# Fitting a helical minibinder to the loops of a DUF3347 protein

The site on this target, a DUF3347 domain-containing protein from Bacteroidota, poses a mixed chemical problem. Its loops set methionines, a proline, a cysteine and a tyrosine beside asparagines, lysines and exposed backbone. A binder has to cover the greasy surfaces without stranding the polar groups next to them.

Target sequence: MTCKIFHNYQQIRSALTNLDASAVVTAAVNLVESLSEGSPEMKSMALAMANTDDIEKQRGRFSQFTQKVEPLFKESITGGAIYKQFCPMAFNNMGGYWLSDVSEIKNPYYGEKMLKCGKVTETIEK

Starting binder, 64 residues: MSKFQRELRKYLLEKIKESGNLNPKPEEVYAWAQEYKELKGAPDDESEIQDVVYDIVQEYRRLQ

Predicted starting complex, target first:
């Protein structure tokens, strides 16, 4: 269950990096399906990402979803690492976090415009 | 600041003044920083560019 949630989250992150709003919608629908009935707020937030093809709206909603899902991933991790990453320039210098399965910075809020903008702020391990 | 950063900062401030945009976005300033890098060479650490861009955008936001 959580493995599918994390996989679908990573697909959204990658699609945002590639400026692929259609792939965001597809991955967000899969994310909704992977979330249990006990997670109505997270399901609603994931659906919101699927209900728009505006990449900038998708990025904002992804940032908000990241805050909600982080505790779930921290509690359920069984191996490997999750890298909490931060770009201070995201959202016009307001800052934005995301979670990645790799330590390399591939910025989902700017994509190719500032692909390497960010740093790992926390490594989450079992 | 490094010598690279001081020269980059001067370049970016001139570009902003030439543009007439008193509310520059980070990605716009960063694009000019990439032009500078192609003209003068890359720094040892990409964070040098990112730090200068962030600081300039914050300075202009304080002026608002």
């Amino acid at each position: 269950m959580t493995c599918k949630i994390f996989h679908n989250y990573q697909q959204i992150r990658s699609a945002l990096t590639n400026l692929d709003a259609s792939a965001v919608v597809t991955a967000a629908v899969n994310l909704v399906e992977s979330l249990s009935e006990g997670s109505p707020e997270m399901k609603s937030m994931a659906l919101a990402m699927a209900n728009t093809d505006d990449i900038e709206k998708q990025r904002g909603r992804f940032s908000q979803f990241t805050q909600k899902v982080e505790p779930l991933f921290k509690e359920s991790i069984t191996g490997g690492a999750i890298y909490k990453q931060f770009c201070p320039m995201a959202f016009n210098n307001m800052g934005g976090y995301w979670l990645s399965d790799v330590s390399e910075i591939k910025n989902p809020y700017y994509g190719e415009k500032m692909l390497k903008c960010g740093k790992v702020t926390e490594t989450i391990e079992k | 600041m490094s010598k690279f950063q001081r020269e980059l900062r001067k370049y970016l401030l001139e570009k902003i003044k030439e543009s007439g945009n008193l509310n520059p976005k980070p990605e716009e300033v960063y694009a000019w920083a990439q032009e500078y890098k192609e003209l003068k060479g890359a720094p040892d650490d990409e964070s040098e560019i990112q730090d200068v861009v962030y600081d300039i955008v914050q300075e202009y936001r304080r002026l608002q």

All structures and outcomes here are computed predictions, untested by experiment.

From binder helix 2, P26, E27 and Y30 meet target M89, N92, Y110, K113 and M114. From helix 3, Q50, V53 and Y54 gather around target M89, while V57, Q58 and R61 reach target N93. Each mutant is built on the best design so far, the incumbent, and compared with it. Substitutions always refer to the binder.

## 1. Y30W

Y30W is predicted to make the binder less potent than the incumbent. The tyrosine rests against target K113 and M114, whereas the larger indole leaves K113 and reaches M89 and C117. Binder E27 picks up target M114, and binder Q50 moves its backbone hydrogen bond from target K116 to G118. The extra bulk may shift the interface without improving its fit.

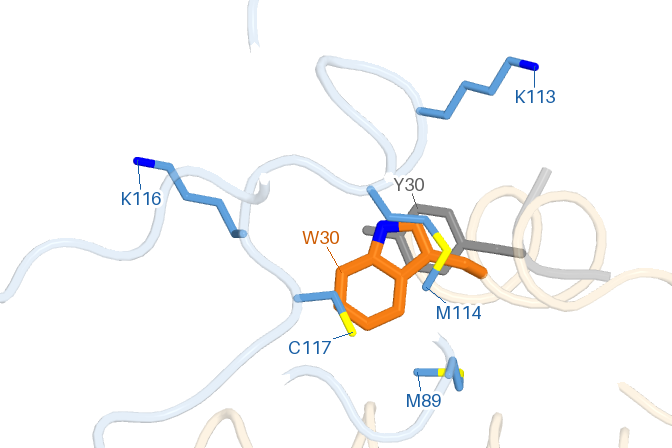
Y30W near target M89, K113, M114, K116 and C117, with the old side chain gray, the new one orange and target residues blue. Only one of the repeated predictions is pictured each time, with dashes for its possible hydrogen bonds; the text counts only contacts that most of the models share.

## 2. P26Q, Y30R and Q58R

This variant loses much of its predicted affinity, and no reliable pose emerges. Polar side chains replace the rings lying against target M89 and M114, and arginine replaces a hydrogen-bond partner of target N93. Any of these changes could be responsible.

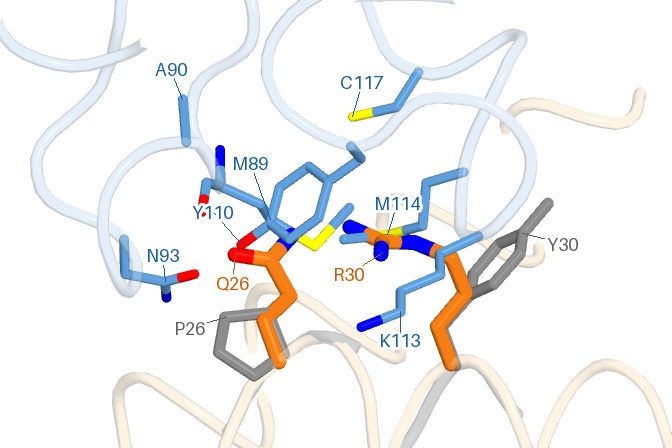
P26Q and Y30R laid onto the earlier design's pose, near target M89, Y110, K113 and M114.

## 3. V57F

For V57F, modelled affinity is far lower than the incumbent's. The valine in helix 3 touches target N93, and the mutant has no dependable placement. A phenyl ring may be too large for that spot.

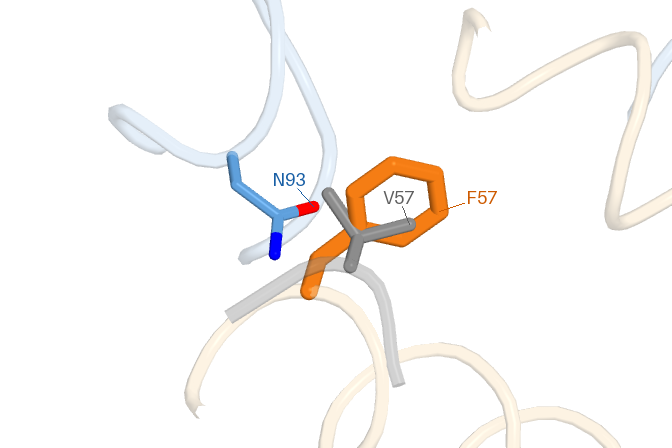
V57F laid onto the earlier design's pose, beside target N93.

## 4. Y30F, Y54I and R61S

The computed change in binding is a large decrease, with no credible complex. Position 30 loses its hydroxyl, position 54 loses the ring covering target P88, M89 and N93, and serine is probably too short to inherit the arginine's hydrogen bond to the target N92 backbone. This mutant cannot separate those effects.

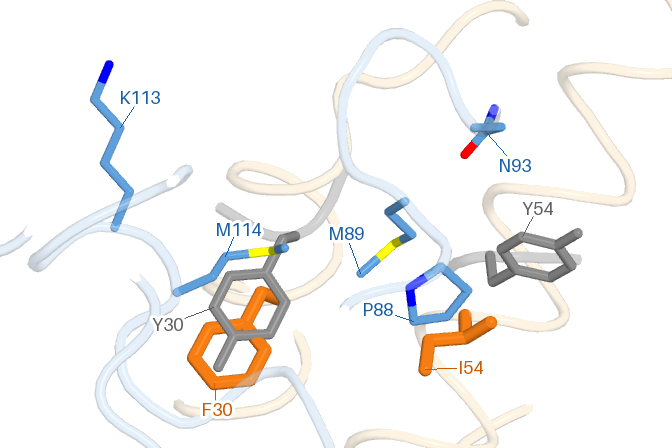
Y54I and Y30F near target P88, M89, N93, K113 and M114.

## 5. K25L, E27V and V57Y

If we introduce these substitutions, we expect much looser binding. Binder K25, in a loop, only grazes target N92, while E27 meets Y110 and V57 meets N93. The mutant's pose is uncertain. Another aromatic ring at 57 is a plausible suspect, given V57F, but it is not isolated here.

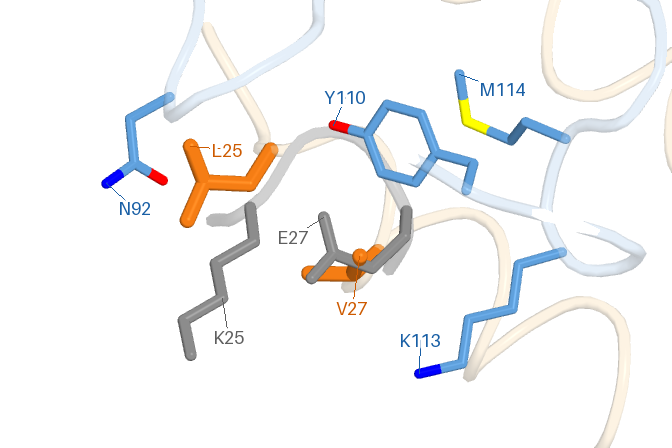
E27V and K25L near target N92, Y110, K113 and M114.

## 6. Y30F

Y30F alone is predicted to leave the binder far less potent, with no trustworthy pose. Phenylalanine keeps the ring that lies against target K113 and M114 and drops only the hydroxyl. That group has no modelled hydrogen bond to the target, so the contacts do not explain the loss.

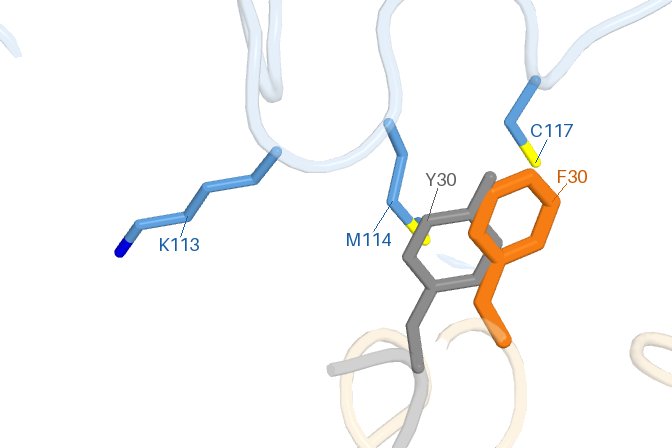
Y30F beside target K113, M114 and C117.

## 7. P26I

The P26I variant loses affinity heavily in the prediction and finds no settled placement. Proline sits against target M89 and N92 at the start of helix 2. Isoleucine is also nonpolar, so proline's compact shape or backbone constraint may be what matters.

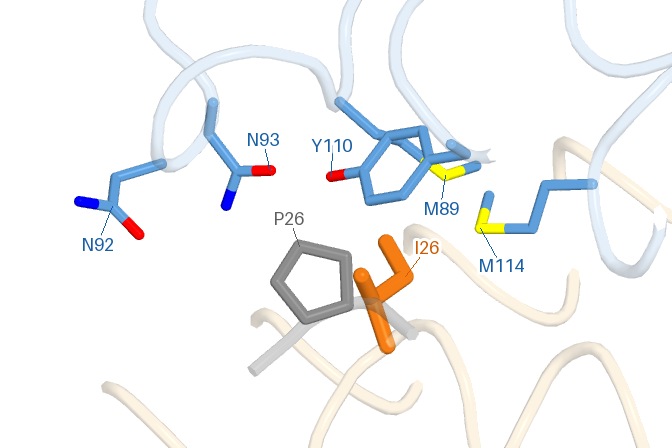
P26I near target M89, N92, N93, Y110 and M114.

## 8. V57Q

With V57Q, computed affinity is far below the incumbent's. An amide could in principle pair with target N93, but no convincing complex forms. Glutamine and phenylalanine both extend farther than valine, which suggests that space here is limited regardless of polarity.

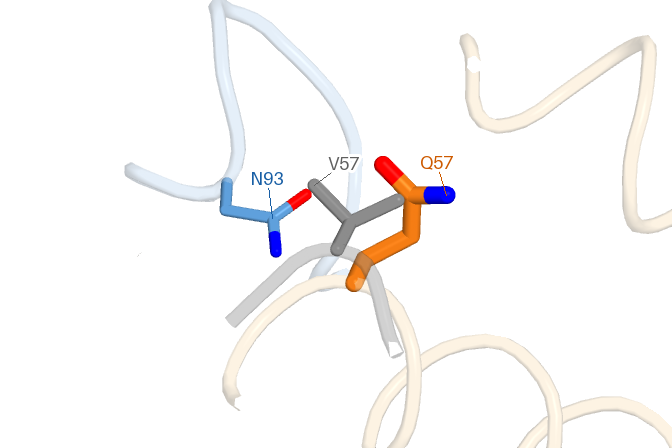
V57Q beside target N93.

## 9. P26G, Y30R and R61A

The predicted effect on binding is a steep decrease, and the pose is unresolved. Glycine removes the ring against target M89 and N92, arginine brings positive charge near target K113, and alanine cannot make the side-chain hydrogen bond to the N92 backbone. Each could contribute.

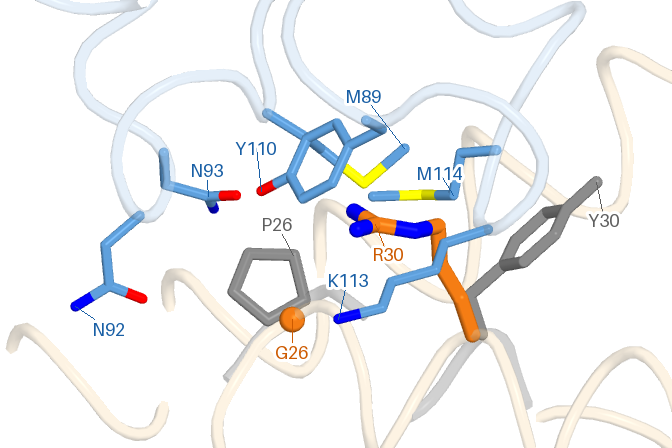
P26G and Y30R laid onto the earlier design's pose, near target M89, N92, K113 and M114.

## 10. Y30E

With Y30E in place, we expect far looser binding. Glutamate might seem a natural partner for target K113, yet the mutant cannot be placed with confidence. It gives up the aromatic face against target M114, although Y30F shows that a ring alone is insufficient.

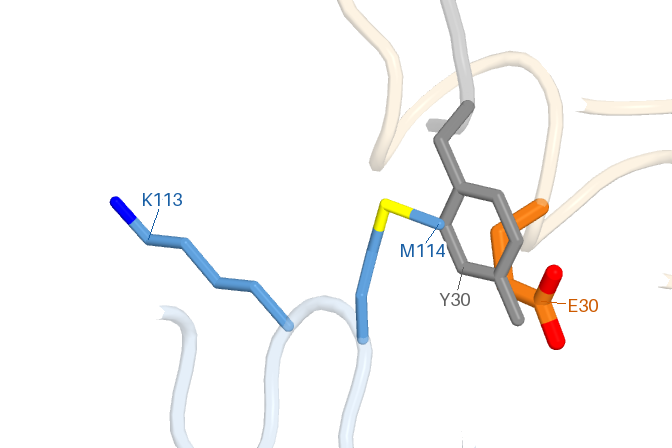
Y30E beside target K113 and M114.

## 11. E27Y

E27Y is predicted to make the binder more potent. The glutamate touches only target Y110, while the tyrosine spans Y110 and K113, and binder Y30 gives up its own K113 contact. A broad ring may suit the neighbouring aromatic and the lysine's hydrocarbon stem better than a carboxylate does. This mutant becomes the incumbent.

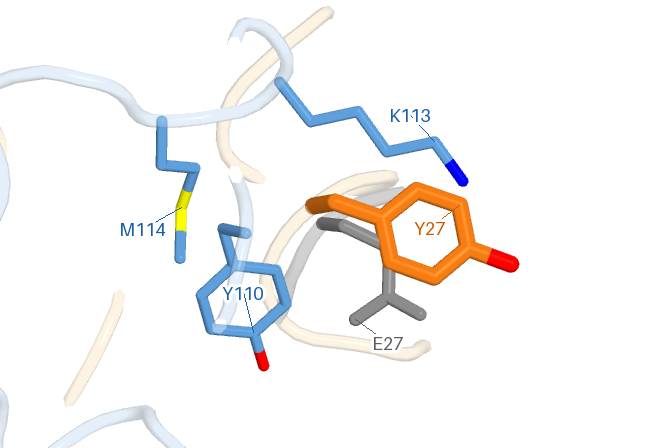
E27Y beside target Y110, K113 and M114.

## 12. P26A, Y27E and R61K

This variant loses predicted affinity. Alanine keeps target M89 but drops N92, and lysine keeps the hydrogen bond to the N92 backbone but drops N93. The restored glutamate still reaches target Y110 and K113. Undoing E27Y probably contributes, though its share is unknown, and the incumbent keeps Y27.

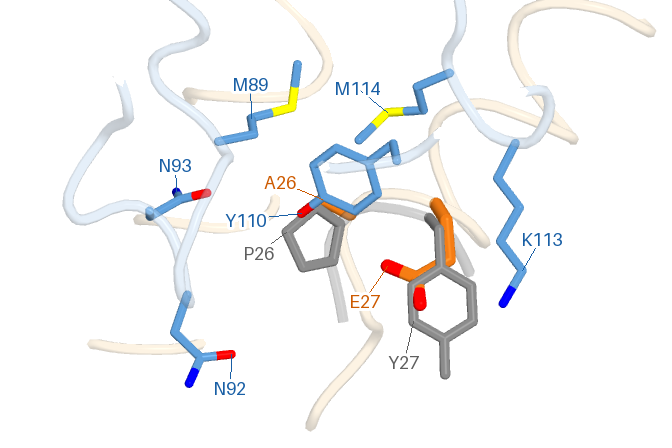
P26A and Y27E near target M89, N92, Y110 and K113.

## 13. L22T, V53A and R61Q

For this combination, modelled affinity is higher than the incumbent's. Loop position 22 has no lasting target contact before or after. Alanine at 53 still touches target M89, and glutamine at 61 keeps the hydrogen bond to the N92 backbone while releasing N93. Binder Y27 gains target M114, and binder Y30 gains C117. Smaller side chains may let the helices settle closer, but no single substitution can take the credit. All three carry forward.

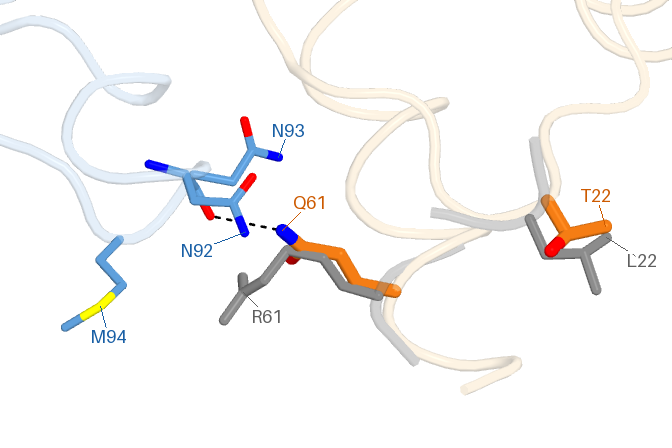
R61Q and L22T, with target N92, N93 and M94.

## 14. P26E, Y27H and Q61E

The computed change in binding is a sharp decrease, without a reliable pose. A charge replaces the proline against target M89, and a smaller ring replaces the tyrosine across target Y110, K113 and M114. Ionized glutamate at 61 also cannot donate a hydrogen bond to a backbone carbonyl, the likely partner on target N92. Their separate costs are unknown.

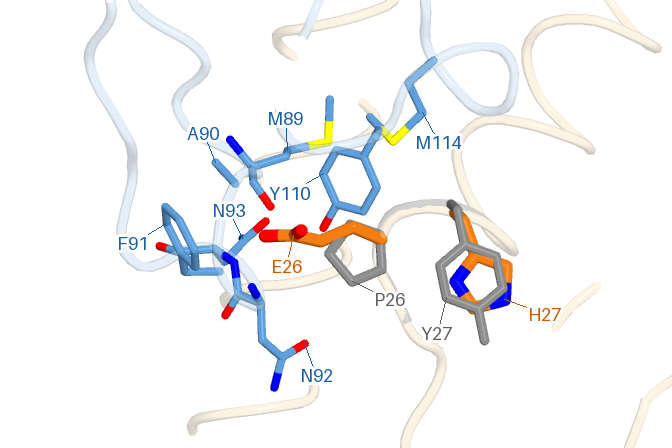
P26E and Y27H laid onto the earlier design's pose, near target M89, N92, Y110 and M114.

## 15. D45V

If we introduce D45V, we expect much tighter binding. Neither aspartate nor valine at this loop position touches the target consistently, so the contacts offer no explanation. Removing the charge or altering the loop before helix 3 might help indirectly. D45V joins the incumbent.

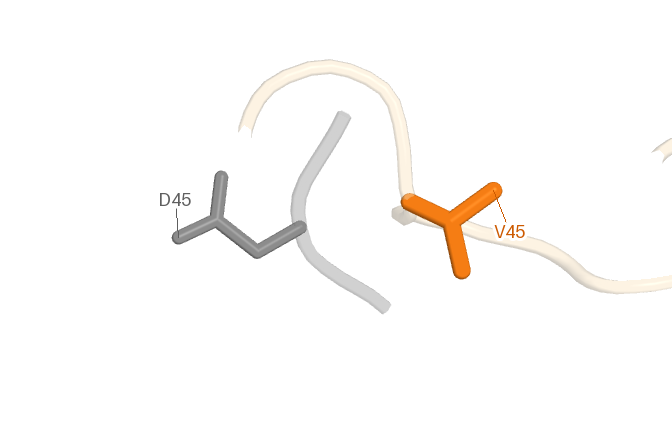
D45V, with no target residue close enough to be drawn.

## 16. K25P, Y30F and Q61M

Together, these substitutions are predicted to render the binder far less potent, and its placement becomes uncertain. Proline constrains the loop near target N92, phenylalanine replaces the tyrosine against target M114 and C117, and methionine lacks the amide that bonds to the N92 backbone. Y30F was costly alone in the starting design and may be again.

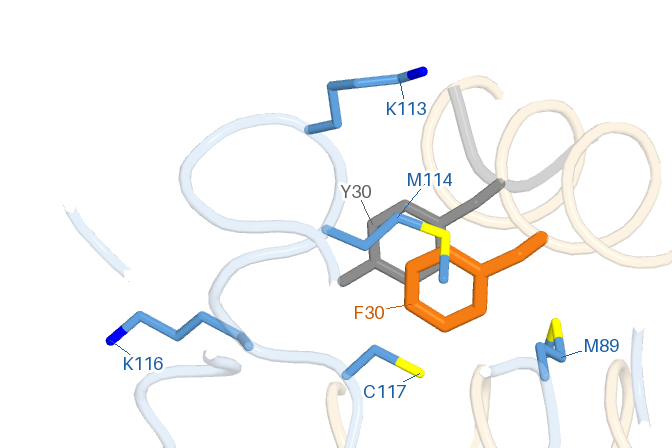
Y30F near target M89, K113, M114, K116 and C117.

## 17. Q61T

The Q61T variant suffers a large loss of predicted affinity. Glutamine hydrogen-bonds to the target N92 backbone, whereas threonine holds no steady target contact, and binder E46 also lets go of target K116. Arginine, lysine and glutamine all make the N92 bond, so threonine probably lacks the reach.

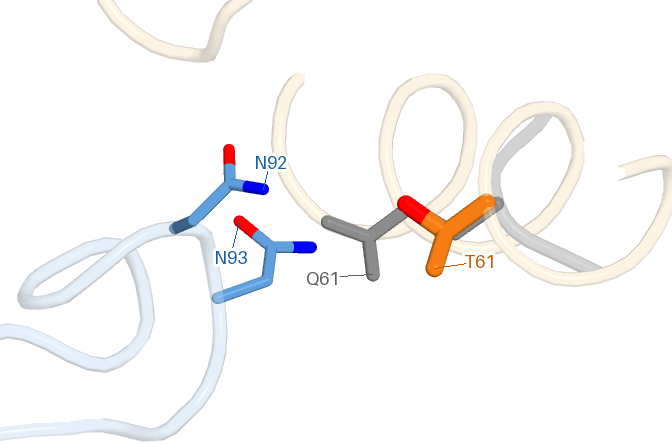
Q61T near target N92 and N93.

## The best design and what the target asks for

The best design is mutant 15, which carries L22T, E27Y, D45V, V53A and R61Q. It has a confidently modelled interface and is predicted to bind far better than the start.

Final binder: MSKFQRELRKYLLEKIKESGNTNPKPYEVYAWAQEYKELKGAPDVESEIQDVAYDIVQEYQRLQ

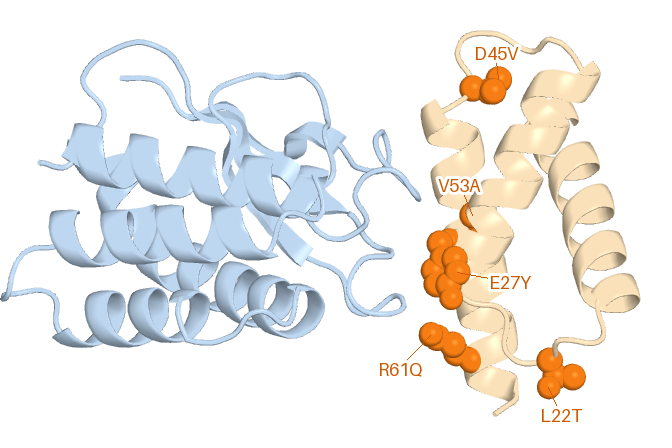
The final complex, with the target pale blue, the binder pale orange and side chains that differ from the start as orange spheres.

On binder helix 2, the predictions favor proline at 26 against target M89 and N92, tyrosine at 27 over K113 and M114, and tyrosine at 30 against M114 and C117.

On helix 3, they favor compact valine at 57 beside target N93 and a long hydrogen-bond donor, such as glutamine, at 61 for the N92 backbone. Alanine suffices at 53 against target M89. Binder Y54 covers target P88, M89 and N93, Q50 bonds to the backbone of K116 and G118, and E46 touches K116, though none of these is tested alone. Away from the interface, valine is favored over aspartate at 45, for reasons that remain unclear.

The predictions argue against longer side chains at 57, a short one at 61, and replacing P26 or Y30, even with residues that look chemically similar.